# Recognizing a Polar, Basic Helix Face: A Minibinder Against the LexA DNA-Binding Domain

How does a small protein grip a surface with few greasy footholds? The DNA-binding domain of LexA, the repressor of the bacterial SOS response, poses that problem. The site combines short polar side chains, several basic residues and a loop with a proline at its center. A binder must pair charges, satisfy hydrogen bonds and find what little nonpolar surface there is. Every structure and every binding effect described here is a computational prediction, not a measurement.

Target, the LexA DNA-binding domain: MKQLPKRQQEIFDFIKKEVKEKGFPPTIREIGEAVGLASSSTVHSHLARLEKKGLIMRDPSKPRALTILHSEEENV

Starting design, a 70-residue minibinder: SDAETEAALAEIRGFSIAELRDTLEVIERHIRIVRAAPKSPASRSYLRMAQSNLRKHHRVFARRLAELLQ

This is the structural model for those sequences.
């Protein structure tokens, strides 16, 4: 069984919550504020890792174009 | 001029080579997507800003990766 690193789990959970509650995903700045990361490049790194793991997809050519992909670990 | 860059480098010093390579692969793909996107009056300013931000992020992670590979 493989778990996300704490920071990546916090970011993923925040994105899921925001999409569910507001109907659109948060910006990089909003993510950083929510999880206590001051650097947008650090947030970008964690988002890139989530993308590589297949948990999210981003379209950088459009504002707020982030999609949560179905990618729960196989144990559920 | 590079104070934001140095702060970002300090925050990612703990990232592994694999994490940096993964990040760069995503950034490079995103740069290609933004470069190829249709430009219209409604999107042009956003695409220019997105390109600029992506190049800034690329520089941060590429610089750190180069440091680790020395």
């Amino acid at each position: 069984m493989k778990q996300l690193p704490k920071r990546q789990q916090e970011i993923f959970d925040f994105i899921k919550k925001e999409v569910k509650e507001k109907g659109f995903p948060p910006t990089i700045r909003e993510i950083g504020e929510a999880v206590g990361l001051a650097s947008s490049s650090t947030v970008h790194s964690h988002l890139a890792r989530l993308e590589k793991k297949g948990l999210i997809m981003r379209d950088p050519s459009k504002p707020r174009a982030l999609t949560i992909l179905h990618s729960e670990e196989e144990n559920v | 001029s590079d104070a934001e860059t140095e702060a970002a480098l300090a925050e990612i010093r703990g990232f592994s080579i694999a994490e940096l390579r993964d990040t760069l692969e995503v950034i490079e793909r995103h740069i290609r997507i933004v470069r190829a996107a249709p430009k219209s009056p409604a999107s042009r300013s956003y695409l220019r800003m997105a390109q600029s931000n992506l190049r800034k992020h690329h520089r941060v992670f590429a610089r750190r990766l180069a440091e680790l590979l020395q």

In the starting model, the binder's helix 2 lies along the target's basic stretch: D22 forms salt bridges with the target's R49 and K52, E25 pairs with K52, and R29 pairs with the target's E51. Helix 3 covers the target's S40, S41 and H44 with H57, and reaches the loop at P60 to P63 with Y46. The starting design is the first template, and each mutant is compared with the template of its moment.

## E11N/I12F/F15Q/E19L

What E11N/I12F/F15Q/E19L produces, where the target is concerned, is weaker predicted binding. The mutations span helix 1, the following loop and the start of helix 2. In the template, F15 packs against the target's S45 and H46, E19 lies against its R49, E11 only grazes T42, and I12 has no steady contact. The mutant's pose is too uncertain to read new contacts from. Replacing E19 with leucine removes a negative charge beside an arginine, a plausible cost, but the four mutations cannot be separated. The template stands.

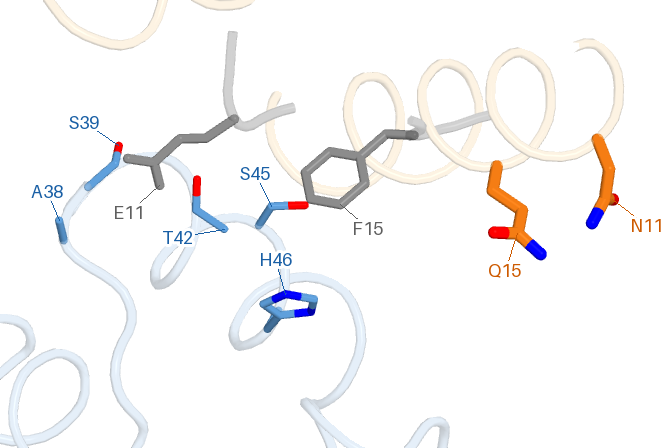
E11N and F15Q laid onto the earlier design's pose, with the old side chains gray, the new ones orange and the target's A38, S39, T42, S45 and H46 blue. Throughout, dashed lines are the polar contacts of just the one model drawn; the discussion ignores those that don't recur across predictions.

## I33F

Now, when it comes to I33F, predicted binding to the target gets worse. I33 sits on helix 2 and packs against the target's P60. Phenylalanine is also nonpolar, so greasiness alone is not the issue; its larger ring may simply suit this spot less well. The model does not place the mutant reliably, so that remains an inference. The template is unchanged.

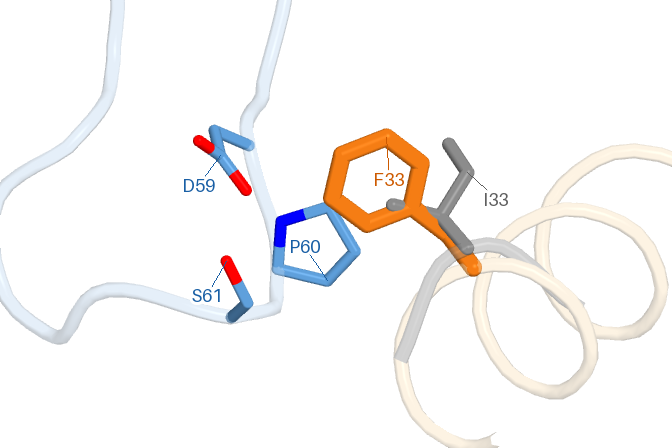
I33F beside the target's D59, P60 and S61.

## H30F/V34S

For the H30F/V34S mutant, the predicted strength of binding shrinks. Both residues are on helix 2. In the template, H30 hydrogen-bonds to the target's E51 and packs on R58 and P60, while V34 packs on P60. Phenylalanine cannot make the hydrogen bond, and serine offers less nonpolar surface to a proline. Either loss could contribute, but the pair was tried together and its pose is unclear. The template is kept.

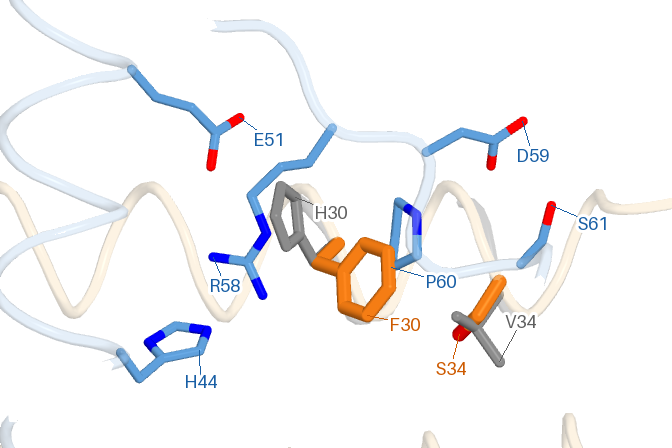
H30F and V34S laid onto the earlier design's pose, with the target's H44, E51, R58, D59, P60 and S61.

## N53E

For the N53E mutant, predicted affinity for the target relative to the template rises. N53, on helix 3, has no steady contact with the target; E53 makes only marginal contact with the target's S40. So slight a touch does not explain the gain. A new negative charge facing a target rich in basic residues may help at longer range, though this is only an inference. N53E joins the template.

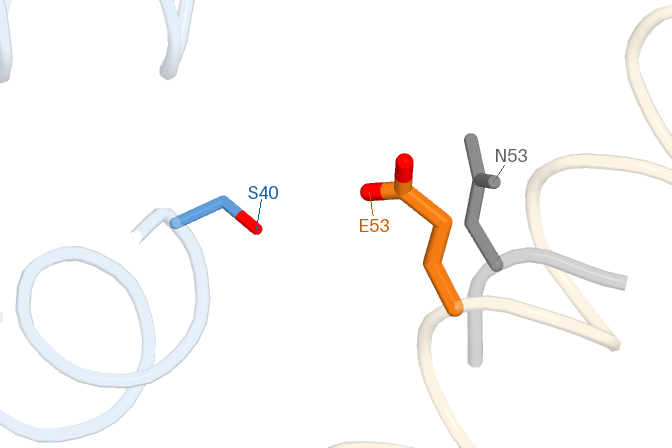
N53E beside the target's S40.

## E4L

All told, the E4L mutant is predicted to bind the target more weakly. E4, near the start of helix 1, packs on the target's S39 and hydrogen-bonds to the backbone of S40. L4 keeps no steady contact. The likely reason is plain: leucine's side chain cannot form hydrogen bonds, and the neighboring serine offers it little nonpolar surface. E4 stays in the template.

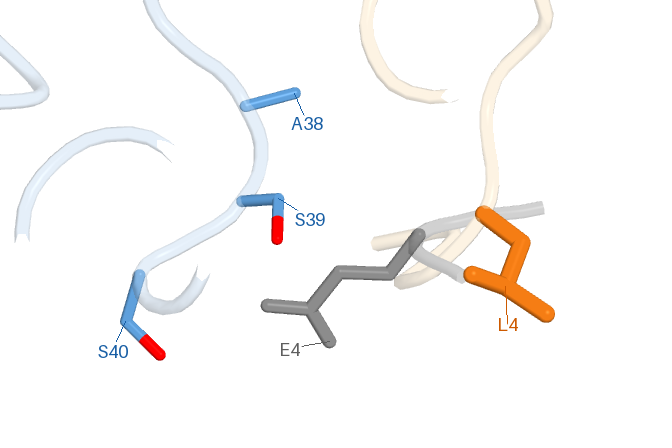
E4L beside the target's A38, S39 and S40.

## E4I/I12Q/V26R/H30M

Under E4I/I12Q/V26R/H30M, computed affinity for the target goes down, and by a large margin. The template loses E4's hydrogen bond to the backbone of the target's S40 and H30's bond to its E51. On helix 2, V26 had packed on the target's A48 and K52; arginine there brings positive charge toward a lysine, a likely source of repulsion. I12 had no steady contact to lose. No dependable pose emerges, and the damage cannot be divided among the four. The template carries on unaltered.

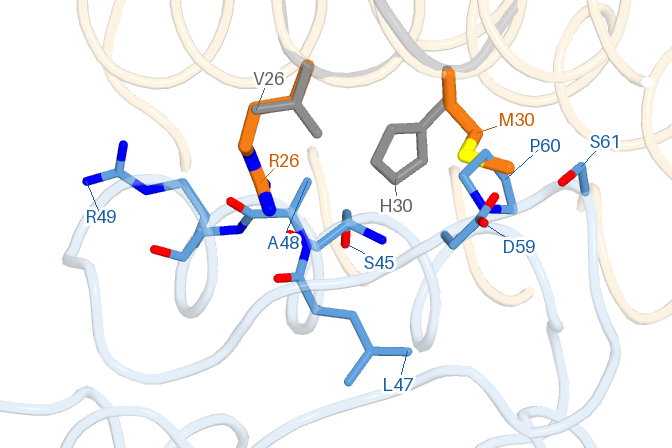
V26R and H30M laid onto the earlier design's pose, with the target's S45, L47, A48, R49, D59, P60 and S61.

## F15D/A50Q

What F15D/A50Q produces, where the target is concerned, is tighter predicted binding. F15, in the loop after helix 1, had packed on the target's S45 and R49; D15 makes no steady contact. A50, on helix 3, had only brushed P60, whereas Q50 hydrogen-bonds to that proline's backbone. Elsewhere, E11 trades a hydrogen bond with the target's H46 for one with T42, I27 now packs on H44, and Y46 loses its bond to the backbone of P60. Glutamine's polar side chain may account for part of the gain, but the mutations were not tested apart. Both enter the template.

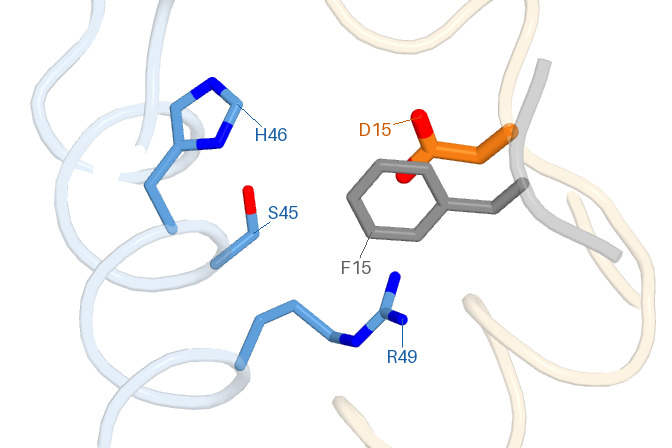
F15D beside the target's S45, H46 and R49.

## E11L/Q50W

Now, when it comes to E11L/Q50W, predicted binding to the target gets much worse. E11 on helix 1 had packed on the target's L37 and T42 while hydrogen-bonding to T42 and to the backbone of A38. Q50 on helix 3 had bonded to the backbone of P60. Leucine cannot replace E11's hydrogen bonds, and tryptophan is far bulkier than glutamine. Which matters more is unknown, since the mutant settles into no trustworthy pose. The template remains.

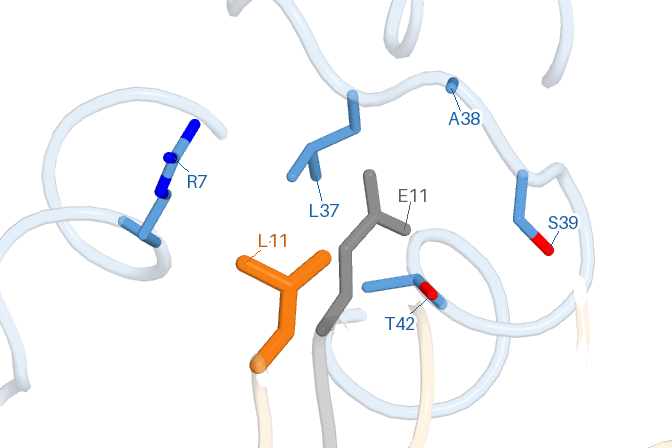
E11L beside the target's R7, L37, A38, S39 and T42.

## E53R

For the E53R mutant, the predicted strength of binding shrinks severely. On helix 3, E53 touches the target's S40 only lightly, so its direct contact cannot explain so large a loss. Arginine reverses the charge, which may be unfavorable against this largely basic surface. The pose is unreliable, leaving the mechanism open. E53 is retained.

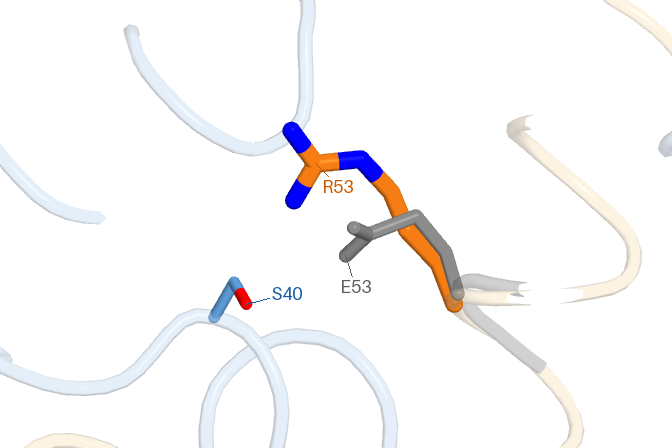
E53R laid onto the earlier design's pose, with the target's S40.

## H57I

For the H57I mutant, predicted affinity for the target relative to the template rises. H57, on helix 3, had packed on the target's S40, S41 and H44 and hydrogen-bonded to S41. I57 gives up that bond and packs on S41 and S45. Elsewhere, E11 forms a salt bridge with the target's R7 and exchanges its bond to T42 for one to H46; D15 pairs with R49, while E19 loses both its packing and its salt bridge there. Isoleucine's nonpolar side chain may gain more from packing than histidine gained from its polar contact. H57I is carried forward.

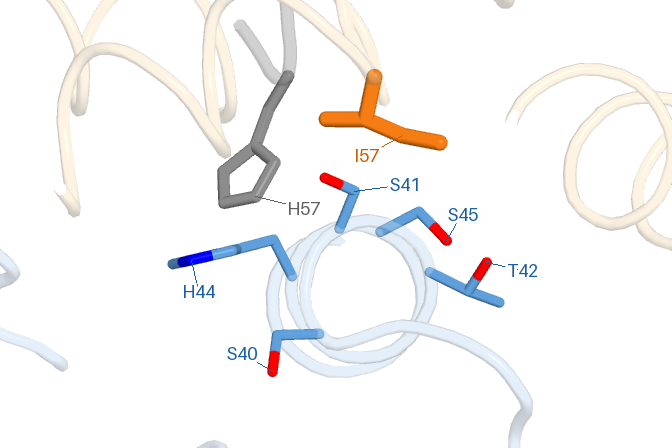
H57I beside the target's S40, S41, T42, H44 and S45.

## E53R, on the I57 Template

All told, the E53R mutant is predicted to bind the target far more weakly. In this template, E53 is better engaged: it packs on the target's S40 and H44, its side chain hydrogen-bonds to H44, and its backbone bonds to S41. Arginine again replaces a negative charge with a positive one, the simplest inferred cause. The mutant's own contacts cannot be judged with confidence. E53 stays.

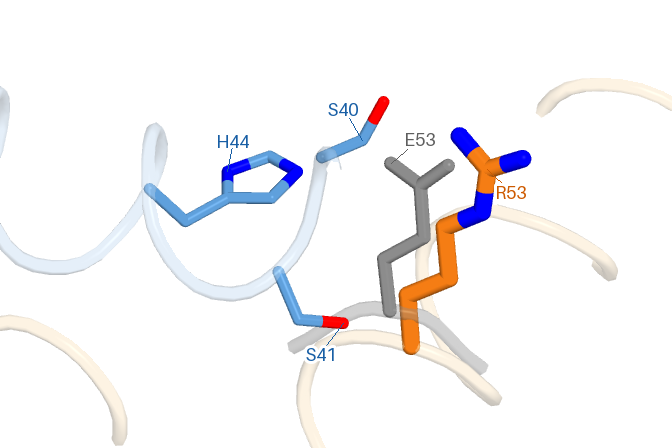
E53R laid onto the earlier design's pose, with the target's S40, S41 and H44.

## L54T

Under L54T, computed affinity for the target goes down. L54, on helix 3, packs on the target's H44; T54 makes no steady contact. Nearby, Q50 loses a hydrogen bond to H44, and E53 loses both its bond to H44 and its backbone bond to S41. Threonine is smaller and more polar than leucine, so it probably supports this packing less well. L54 is kept.

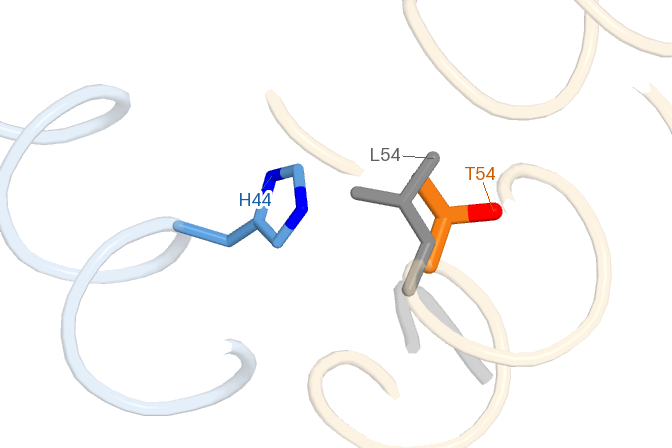
L54T beside the target's H44.

## A7W

What A7W produces, where the target is concerned, is essentially unaltered predicted binding. A7, on helix 1, has no steady contact, while W7 packs on the target's L37 and A38. The large aromatic ring finds nonpolar neighbors, yet the added contact brings no predicted benefit, and the model does not show why. The template keeps A7.

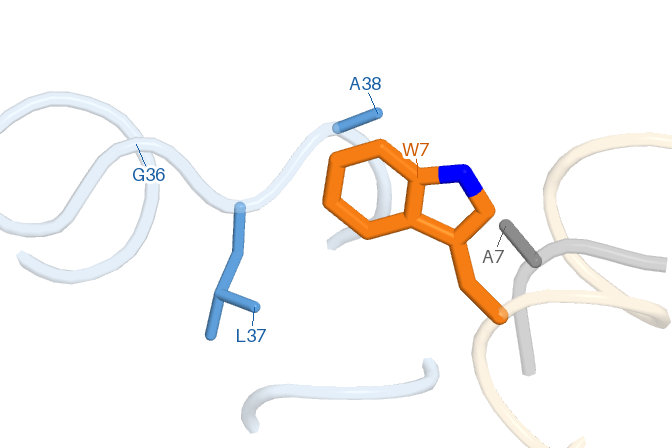
A7W beside the target's G36, L37 and A38.

## E19D/A37R

Now, when it comes to E19D/A37R, predicted binding to the target gets worse. E19, on helix 2, has no steady contact in this template; D19 packs on the target's R49. In the loop after helix 2, A37 barely meets S61, while R37 hydrogen-bonds to S61 and packs on S61 and K62. Q50 also gains a bond to the backbone of P60, but E11 loses its bond to H46, T23 its packing on R49, and V26 its packing on K52. R37 places positive charge near K62, a possible penalty, though the contacts do not settle the matter. Neither mutation is adopted.

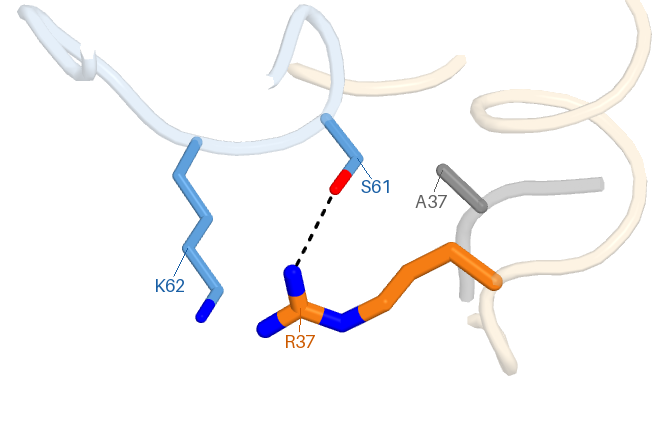
A37R beside the target's S61 and K62.

## D15Y/R35E/A37R/Q50V

For the D15Y/R35E/A37R/Q50V mutant, the predicted strength of binding grows. D15 gives up its salt bridge with the target's R49, and Y15 lightly touches Q8, H46 and R49. R37 makes the same contacts with S61 and K62 as before, like charges included. On helix 3, Q50 loses its hydrogen bond to H44, and V50 only skims H44 and P60. Position 35, on helix 2, has no steady contact either way. Meanwhile E19 regains packing and a salt bridge with R49, and T23 hydrogen-bonds to it, while V26, H30 and F61 each lose a packing contact. The renewed charge pairing at R49 may help, but no single mutation earns the credit. All four enter the template.

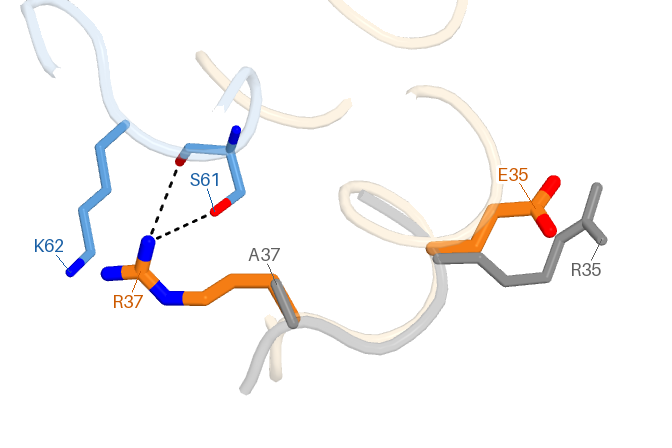
R35E and A37R beside the target's S61 and K62.

## Y15A

For the Y15A mutant, predicted affinity for the target relative to the template falls steeply. Y15, in the loop after helix 1, makes only light contact with the target's Q8, H46 and R49. Alanine removes the aromatic ring and nearly all the side chain's reach, a plausible cost, but such light contacts do not explain so large a drop. The mutant's pose is not dependable. Y15 remains.

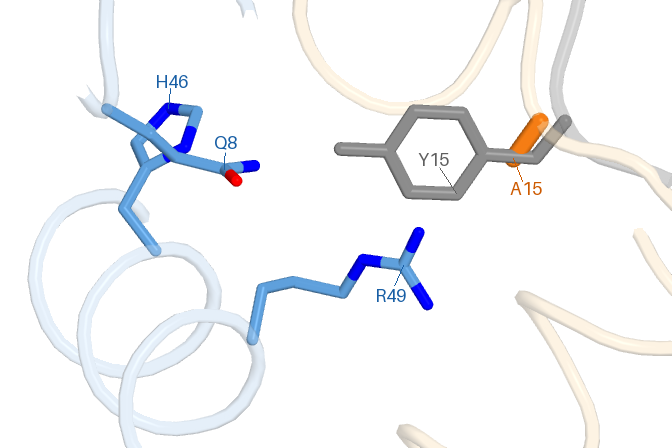
Y15A laid onto the earlier design's pose, with the target's Q8, H46 and R49.

## The Resulting Interface

The best design overall is the D15Y/R35E/A37R/Q50V mutant, which also carries N53E and H57I. It is predicted to bind far more strongly than the starting design, through a confidently modeled interface.

Final design: SDAETEAALAEIRGYSIAELRDTLEVIERHIRIVEARPKSPASRSYLRMVQSELRKIHRVFARRLAELLQ

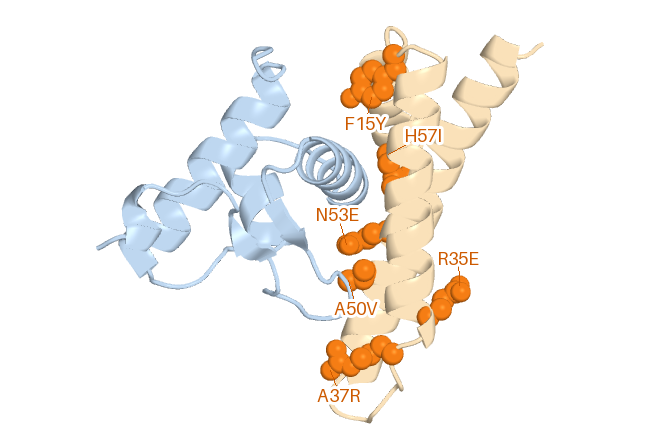
The whole final complex, with the target pale blue, the binder pale orange and the side chains that differ from the start shown as orange spheres.

## What This Target Wants from a Binder

The predictions favor acidic side chains opposite the target's basic residues. In the final model, E19 pairs with R49, and D22 and E25 pair with K52; D22 and E25 were never mutated, so their importance is inferred from contacts alone. Changes at E19 came only in losing combinations, which leaves its own weight uncertain. At position 53 the evidence is clearer: glutamate improves on asparagine, and arginine is strongly disfavored on two templates.

Helix 1 favors E4, which can hydrogen-bond near S39 and S40; leucine alone weakens binding there. E11 also appears useful as a polar partner, though its replacements were always tested in company.

Around P60, the predictions favor I33 over phenylalanine. H30 and V34 look well suited to E51 and the proline, but their replacements were never isolated. On helix 3, nonpolar L54 and I57 suit the surface around S41, H44 and S45, even though much of it is polar.

Position 15 defies a simple rule: aspartate and tyrosine both appear in improved combinations, while alanine on the final template is strongly unfavorable. R37 appears in one weaker and one stronger combination, so its value depends on context or on its companions. What to avoid is clearer: positive charge at position 53, and leucine in place of E4's hydrogen-bonding side chain. Extra contact is no guarantee either, as W7 shows.